The binder covers a largely hydrophobic surface on a putative esterase/lipase, made up of strands, the helices that flank them and adjoining loops.

The target sequence is: MNAHSILPGAEPFFFEGNEVGVLVSHGFTGTTQSVRFLGEVLAQKGGFTVIGPRLKGHGTTPQDMAESTAADWIASVEDAMQTLQKRCKKLFITGL

The starting binder is: SSPRALELIVDKTGEVVERKLAQMSDPEERARFLQALADAIVELIQNAGTARSRTIELPDGDRLRLEVVESDDPDIYFIIIV

Structure prediction before any mutation:
Amino acid sequence: MNAHSILPGAEPFFFEGNEVGVLVSHGFTGTTQSVRFLGEVLAQKGGFTVIGPRLKGHGTTPQDMAESTAADWIASVEDAMQTLQKRCKKLFITGL
Amino acid sequence: SSPRALELIVDKTGEVVERKLAQMSDPEERARFLQALADAIVELIQNAGTARSRTIELPDGDRLRLEVVESDDPDIYFIIIV
Repeated sequence: MNAHSILPGAEPFFFEGNEVGVLVSHGFTGTTQSVRFLGEVLAQKGGFTVIGPRLKGHGTTPQDMAESTAADWIASVEDAMQTLQKRCKKLFITGL
Repeated sequence: SSPRALELIVDKTGEVVERKLAQMSDPEERARFLQALADAIVELIQNAGTARSRTIELPDGDRLRLEVVESDDPDIYFIIIV
């Protein structure tokens, strides 16, 4: 495998919608799998543009997690925020 | 907003939801919880000018309170669990 393959179901997600953006971040003990349904409902019911970033070090291997830092996790969220800001006028940031 | 503020929000909120999900072995219960959470977030966002919080009642009788918190950027808001 290359450095760290993403586990099935732990992939980042993006649902295009209106000019209200919602960032759905999974918790430090979880992956995008735990919040993907939430993201789907937000996009479908609210019509929002929704991003679910994979935090660096998560959704791969225990070694990848051990090599990552809190700064890496925050950078993953910041990158996702920048993606939303290009498309949306208002952003709502959640950590779940 | 600063990286430290994002770290605190992600850490605090994610721990609560992840813990609740870990306690739910029934897929239908997990789906109902996530649906209720999503509904509350939709309502908060749609009413952000007039409503700043919403409470979700869980199947076990427990309660989660969500709040909309302003950031330094007037176009960016946080949703946290308190």

All effects on binding here are judged from computed structures and computed assessments of their interfaces, not from measurements. Mutations are always in the binder, and each variant is compared with the parent sequence, the best design up to that point.

## Variant 1

Binder E7 rests on target I74, V17 on target L96, and V42 on target L42, K45, G46 and F48, while V68 grazes target F92. What does E7W+V17L+V42R+V68S do?

The modelled interaction gets weaker. W7 reaches target V77 and I93, but binder L6 and V10 lose contacts, and R42 no longer touches target L42. The bulky tryptophan may disturb the first helix's fit, though no mutation is tested alone.

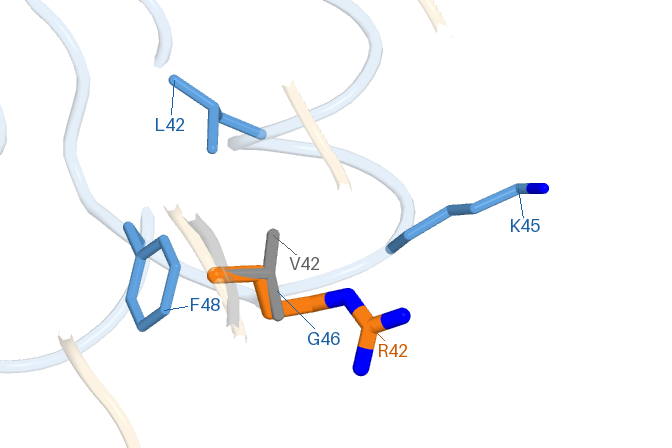
V42R near target L42, K45, G46 and F48, with the old side chain gray, the new one orange and target residues blue. Here and below, any dashes link polar atoms that lie close in one sampled model; only those that persist from model to model count as bonds in the text.

## Variant 2

Binder L6 lies on target I74, E78 and M81, and E18 hydrogen-bonds to target G27 and S34. I41 contacts target L38 and L42, and I79 target F92 and T94. How does L6F+E18D+I41L+I79M fare?

Predicted affinity is about the same. D18 loses the hydrogen bonds and L41 most of its packing, while M79 adds a backbone hydrogen bond to target T94. Gains may offset losses, or E18's bonds may matter little.

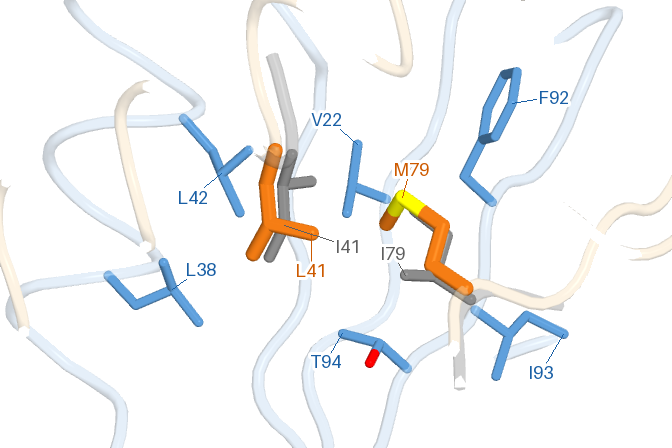
I79M and I41L beside target L38, L42, F92 and T94.

## Variant 3

Binder V10 touches target F28, while E18 and I41 have the contacts just described. What follows from V10I+E18A+I41H?

This variant is predicted to improve binding and becomes the parent sequence. The larger I10 spans target S25, F28 and V77. H41 keeps target L38 and hydrogen-bonds to target T94, which isoleucine's side chain cannot do. Together these gains plausibly outweigh A18's loss of steady contact.

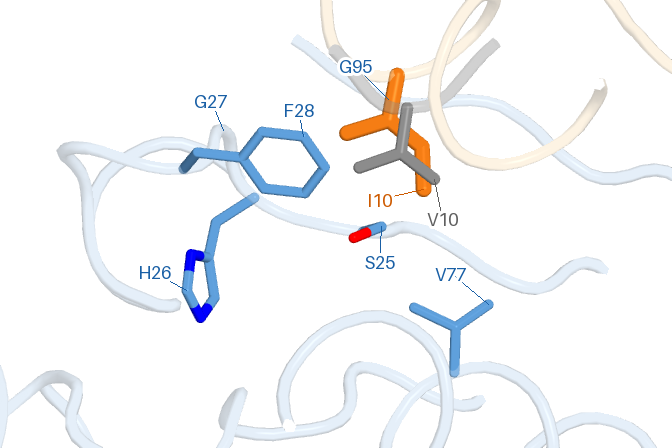
V10I among target S25, F28 and V77.

## Variant 4

Binder H41 bonds to target T94, and I76 and F78 both lean on target I93. What is the effect of H41F+I76D+F78L?

Predicted affinity is much lower. F41 still contacts target L38 and T94 but cannot form the hydrogen bond, and D76 trades target I93 for L91. Both the missing bond and a charge beside hydrophobic residues are likely costs.

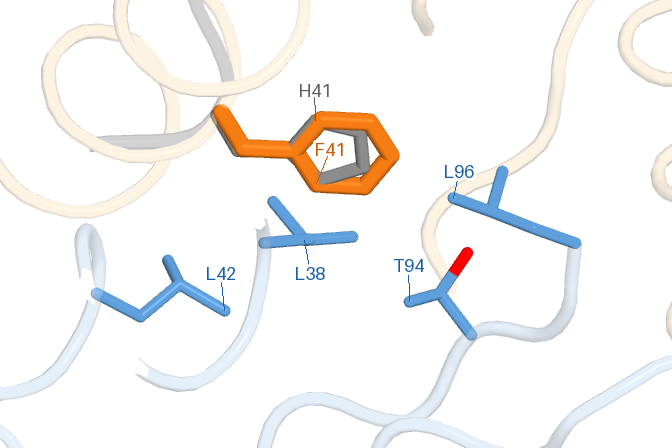
H41F next to target L38 and T94.

## Variant 5

Binder T13 sits on target G95, G14 skims target L96, Q23 has no steady contact, and D75 pairs its backbone with target L91. What happens with T13N+G14A+Q23E+D75N?

The modelled interaction gets stronger, and all four mutations join the parent sequence. N13 hydrogen-bonds to the backbone of target G95, and A14's methyl group meets target L96. E23 and N75 show no change in contacts, so the first two are likelier contributors. Alanine also suits a helix better than glycine does.

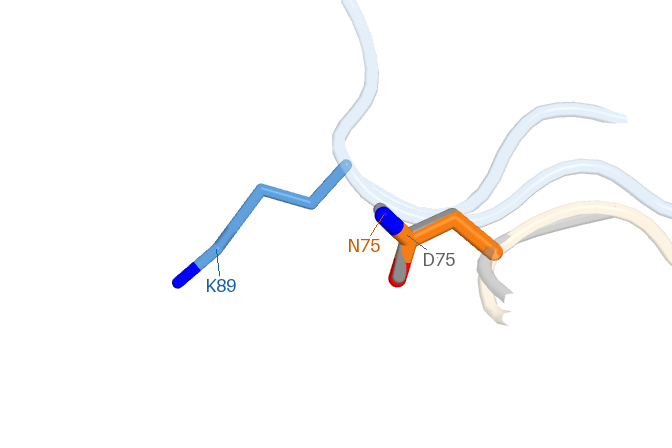
D75N near target K89.

## Variant 6

Binder A14 touches target L96, H41 target L38 and T94, F78 target I93, and I79 target F92. Where does A14Q+H41Y+F78M+I79F lead?

Predicted binding hardly changes. Q14 adds hydrogen bonds to target F28 and T29, and F79 reaches target T94, but M78 and binder L6 lose packing. Y41 retains the bond to target T94, suggesting that a ring with a polar group suits this site.

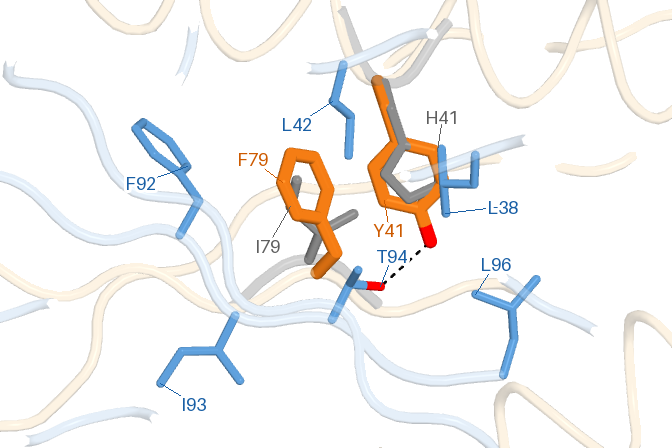
H41Y and I79F with target L38, F92 and T94.

## Variant 7

Binder L34 brushes target F37, and Q35 rests on it. Q46 contacts target F48, and D73 grazes target Q85. Does L34S+Q35K+Q46E+D73K make a difference?

The modelled interaction holds level. S34 and K35 both contact target F37, though K35 brings a like charge near target K45. E46 loosens and K73 has no steady partner. These positions seem fairly tolerant.

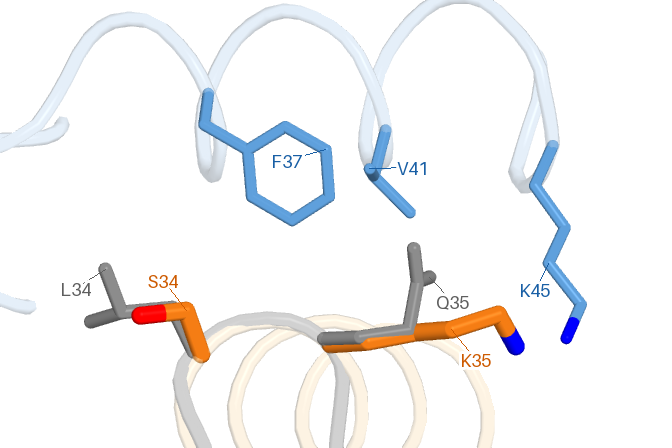
Q35K and L34S near target F37 and K45.

## Variant 8

Binder L37 meets target L96, and V42 target V41, L42 and K45. N75 and Y77 pair through their backbones with the target's L91–I93 strand. How does L37Y+V42K+N75D+Y77F compare?

Predicted affinity stays similar. Y37 bonds to the backbone of target G95 as binder N13 lets go of it, perhaps an even trade. K42 keeps target K45 and adds G46. Strand pairing survives, as it uses main-chain atoms.

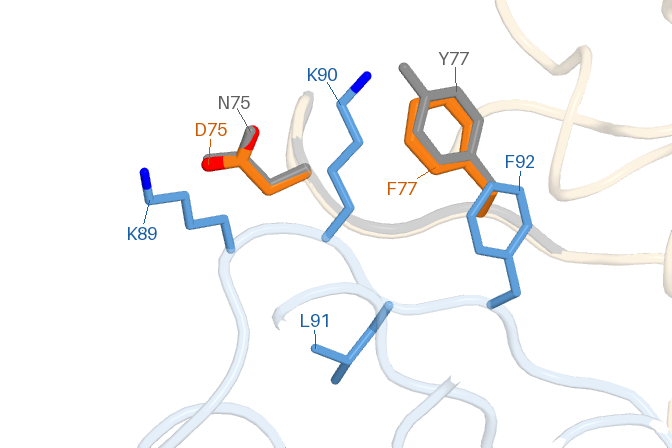
Y77F and N75D along target K90, L91 and F92.

## Variant 9

Binder V17 and L37 both touch target L96, I76 touches target I93, and Y77 lies on target F92. What comes of V17A+L37Y+I76F+Y77D?

The combination is predicted to impair binding. Yet F76 adds target M81 and L91, and D77 forms a salt bridge with target K90. Y37 again takes over N13's bond, as in the neutral variant 8. The contacts do not explain the decline.

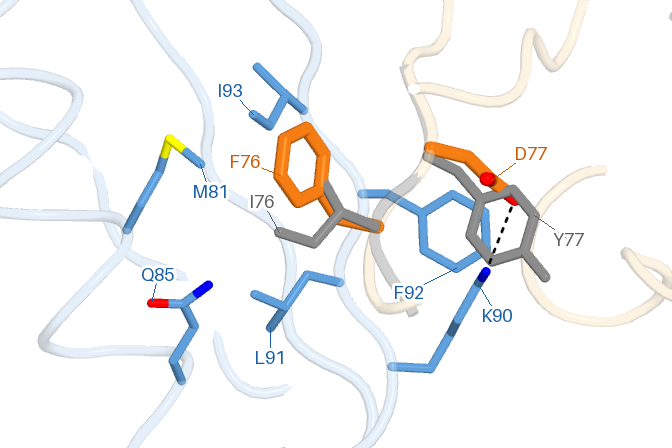
Y77D and I76F beside target M81, K90, L91 and I93.

## Variant 10

Binder I10 spans target S25, F28 and V77, H41 bonds to target T94, and Y77 and I79 pair with the target strand. What does I10E+H41F+Y77M+I79R do?

The modelled interaction gets far weaker, and the binder shifts. E10 moves to target T94 and G95, F41 lacks the hydrogen bond, and M77 and R79 lose their backbone bonds to target I93. Two new charges on a hydrophobic surface probably contribute.

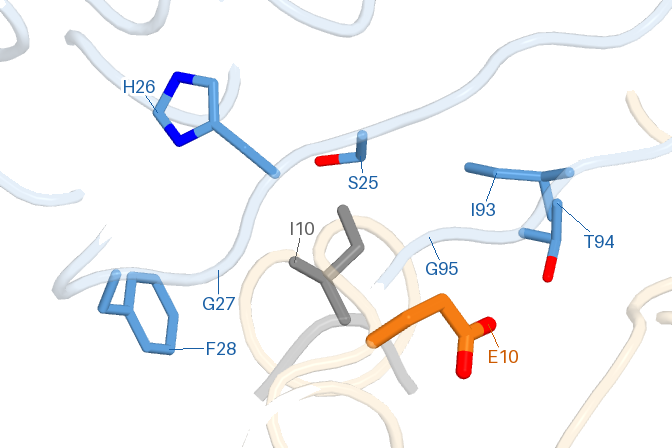
I10E near target S25, F28, T94 and G95.

## Variant 11

Binder P3 skims target I74 and E78, Q46 contacts target F48, and A48 and Y77 contact target F92. What is expected of P3A+Q46A+A48S+Y77E?

Predicted affinity is essentially unchanged. A3 and S48 keep similar contacts, while A46 loosens. E77 preserves strand pairing and forms a salt bridge with target K90. As with D77, that bridge comes with no net gain, perhaps because exposed charges are already well solvated.

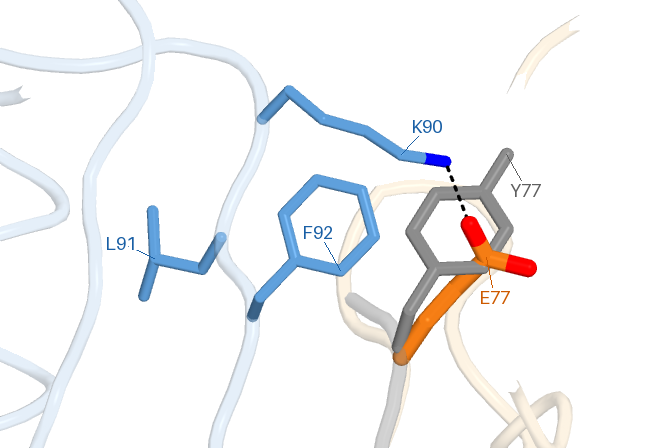
Y77E beside target K90, L91 and F92.

## Variant 12

Binder A14 rests on target L96, A38 fits against target L38 and V41, and D39 forms a salt bridge with target K45. How does A14R+A38M+D39S fare?

Predicted affinity is lower. R14 keeps target L96 and M38 adds target F37, but the salt bridge disappears and binder L6 loses target M81 and I93. The lost bridge may matter, and the larger side chains may unsettle the fit.

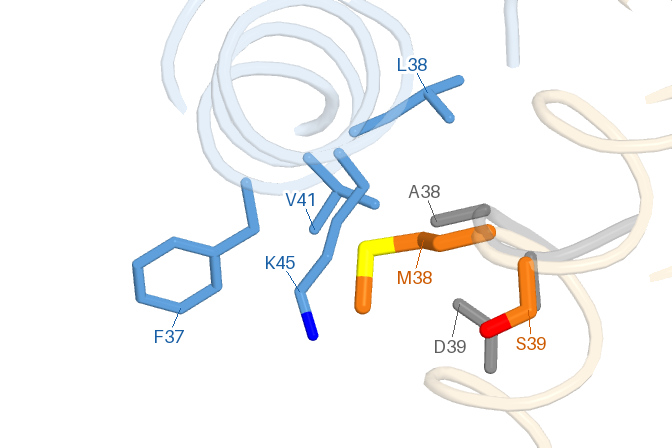
A38M and D39S facing target F37, L38, V41 and K45.

## Variant 13

Binder P3 grazes target I74 and E78, and L6 covers target I74, V77, M81 and I93. N75 pairs with target L91, and F78 touches target I93. What results from P3A+L6F+N75T+F78I?

The modelled interaction is about as strong as before. A3 gains packing and binder E7 bonds to target S25, while F6, I78 and binder I10 lose some contact. T75 keeps the backbone bond. The changes appear to balance.

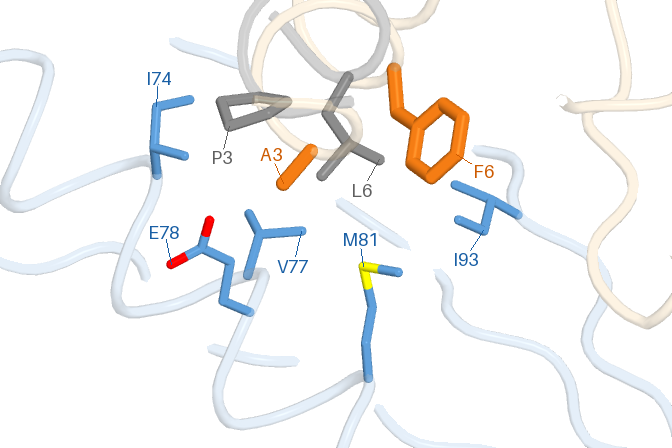
L6F and P3A against target I74, V77, E78, M81 and I93.

## Variant 14

Binder N13 bonds to target G95, A38 touches target L38 and V41, and I76 touches target I93. What happens with N13R+A38S+I76V?

These mutations are predicted to impair binding. All three keep their partners, and only binder V68's contact with target F92 is lost, so the contacts explain little. Serine's hydroxyl may sit poorly between hydrophobic side chains, and valine offers less surface than isoleucine.

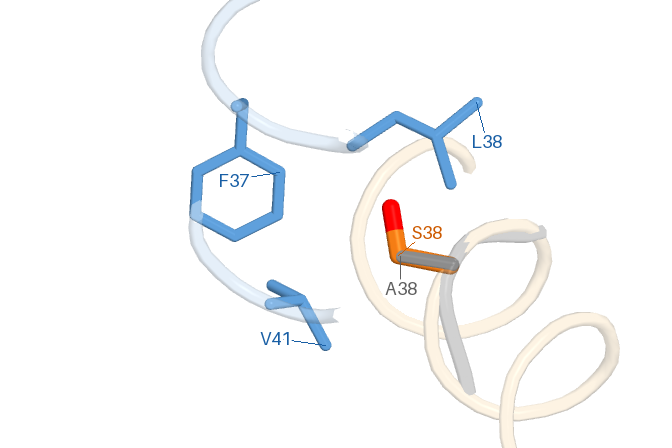
A38S near target F37, L38 and V41.

## Variant 15

Binder L34 brushes target F37, D39 pairs with target K45, and V42 lies on target V41, L42 and K45. What is the effect of L34F+D39A+V42P?

Predicted affinity falls sharply. The binder sits differently, and none of the new residues makes steady contact. Proline lacks the backbone NH needed within a helix, so P42 probably distorts the second helix, on top of the lost salt bridge.

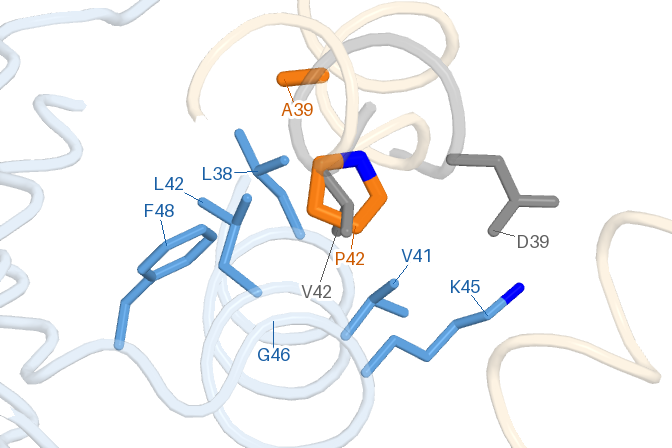
V42P and D39A with target V41, L42 and K45.

## Variant 16

Binder L37 contacts target L96, V42 target V41, L42 and K45, Q46 target F48, and F78 target I93. How does L37W+V42A+Q46E+F78M compare?

The modelled interaction gets much weaker. W37 and M78 make only glancing contact, A42 retains just target K45, and E46 stays on target F48. Q46E and F78M both appeared in neutral variants, so suspicion falls on an oversized W37 and an undersized A42.

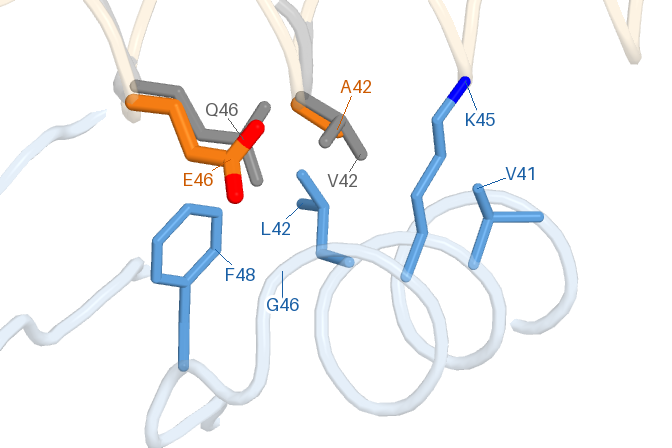
V42A and Q46E near target V41, L42, K45 and F48.

## Variant 17

Binder I10 lies on target S25, F28 and V77, H41 on target L38 and T94, and N75 pairs with target L91. What follows from I10T+H41D+N75W?

A large drop in affinity is predicted. T10 leaves target F28 and V77, D41 loses target T94, and binder L6 loses three partners. W75 keeps its backbone bond and adds target K89. Smaller, more polar residues at 10 and 41 likely fit this hydrophobic surface poorly.

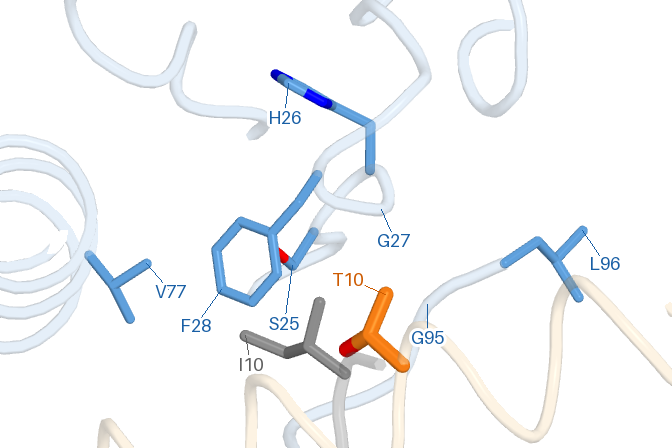
I10T among target S25, H26, F28, V77, G95 and L96.

## What the predictions favor

The best design is variant 5, which carries V10I+T13N+G14A+E18A+Q23E+I41H+D75N. Its interface is confidently modelled, and its predicted affinity is much higher than the starting binder's.

Its sequence is: SSPRALELIIDKNAEVVARKLAEMSDPEERARFLQALADAHVELIQNAGTARSRTIELPDGDRLRLEVVESDDPNIYFIIIV

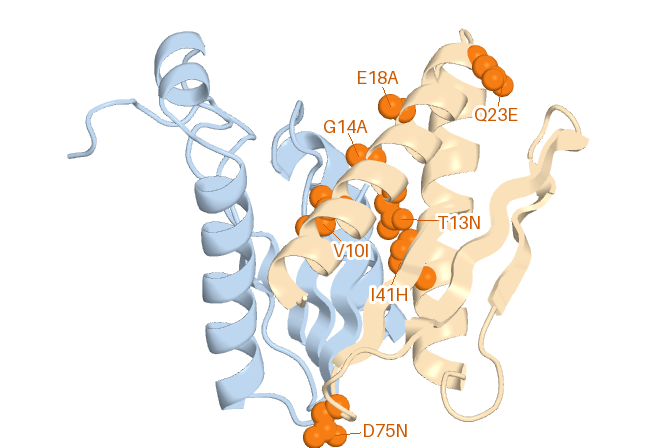
The final complex, with the target pale blue, the binder pale orange and side chains that differ from the start as orange spheres.

Because mutations came in groups, each preference is an inference. On the binder's first helix, the predictions favor hydrophobic residues at 6 and 10, covering target F28, I74, V77, M81 and I93. N13 supplies a hydrogen bond to target G95, and A14 and V17 cover target L96.

On the second helix, they favor a ring at binder position 41 that can hydrogen-bond to target T94, either histidine or tyrosine. Alanine at 38 fits against target L38 and V41, D39 pairs with target K45, and valine suits 42, although lysine is tolerated there in one variant.

The binder's strand should keep its backbone pairing with target L91 and I93, with isoleucine at 76 and a hydrophobic residue at 79. Position 77 accepts phenylalanine or glutamate as well as tyrosine.

The predictions argue against polar residues at binder position 10, phenylalanine or aspartate at 41, proline or alanine at 42, tryptophan at 37, and charges at 76 or 79.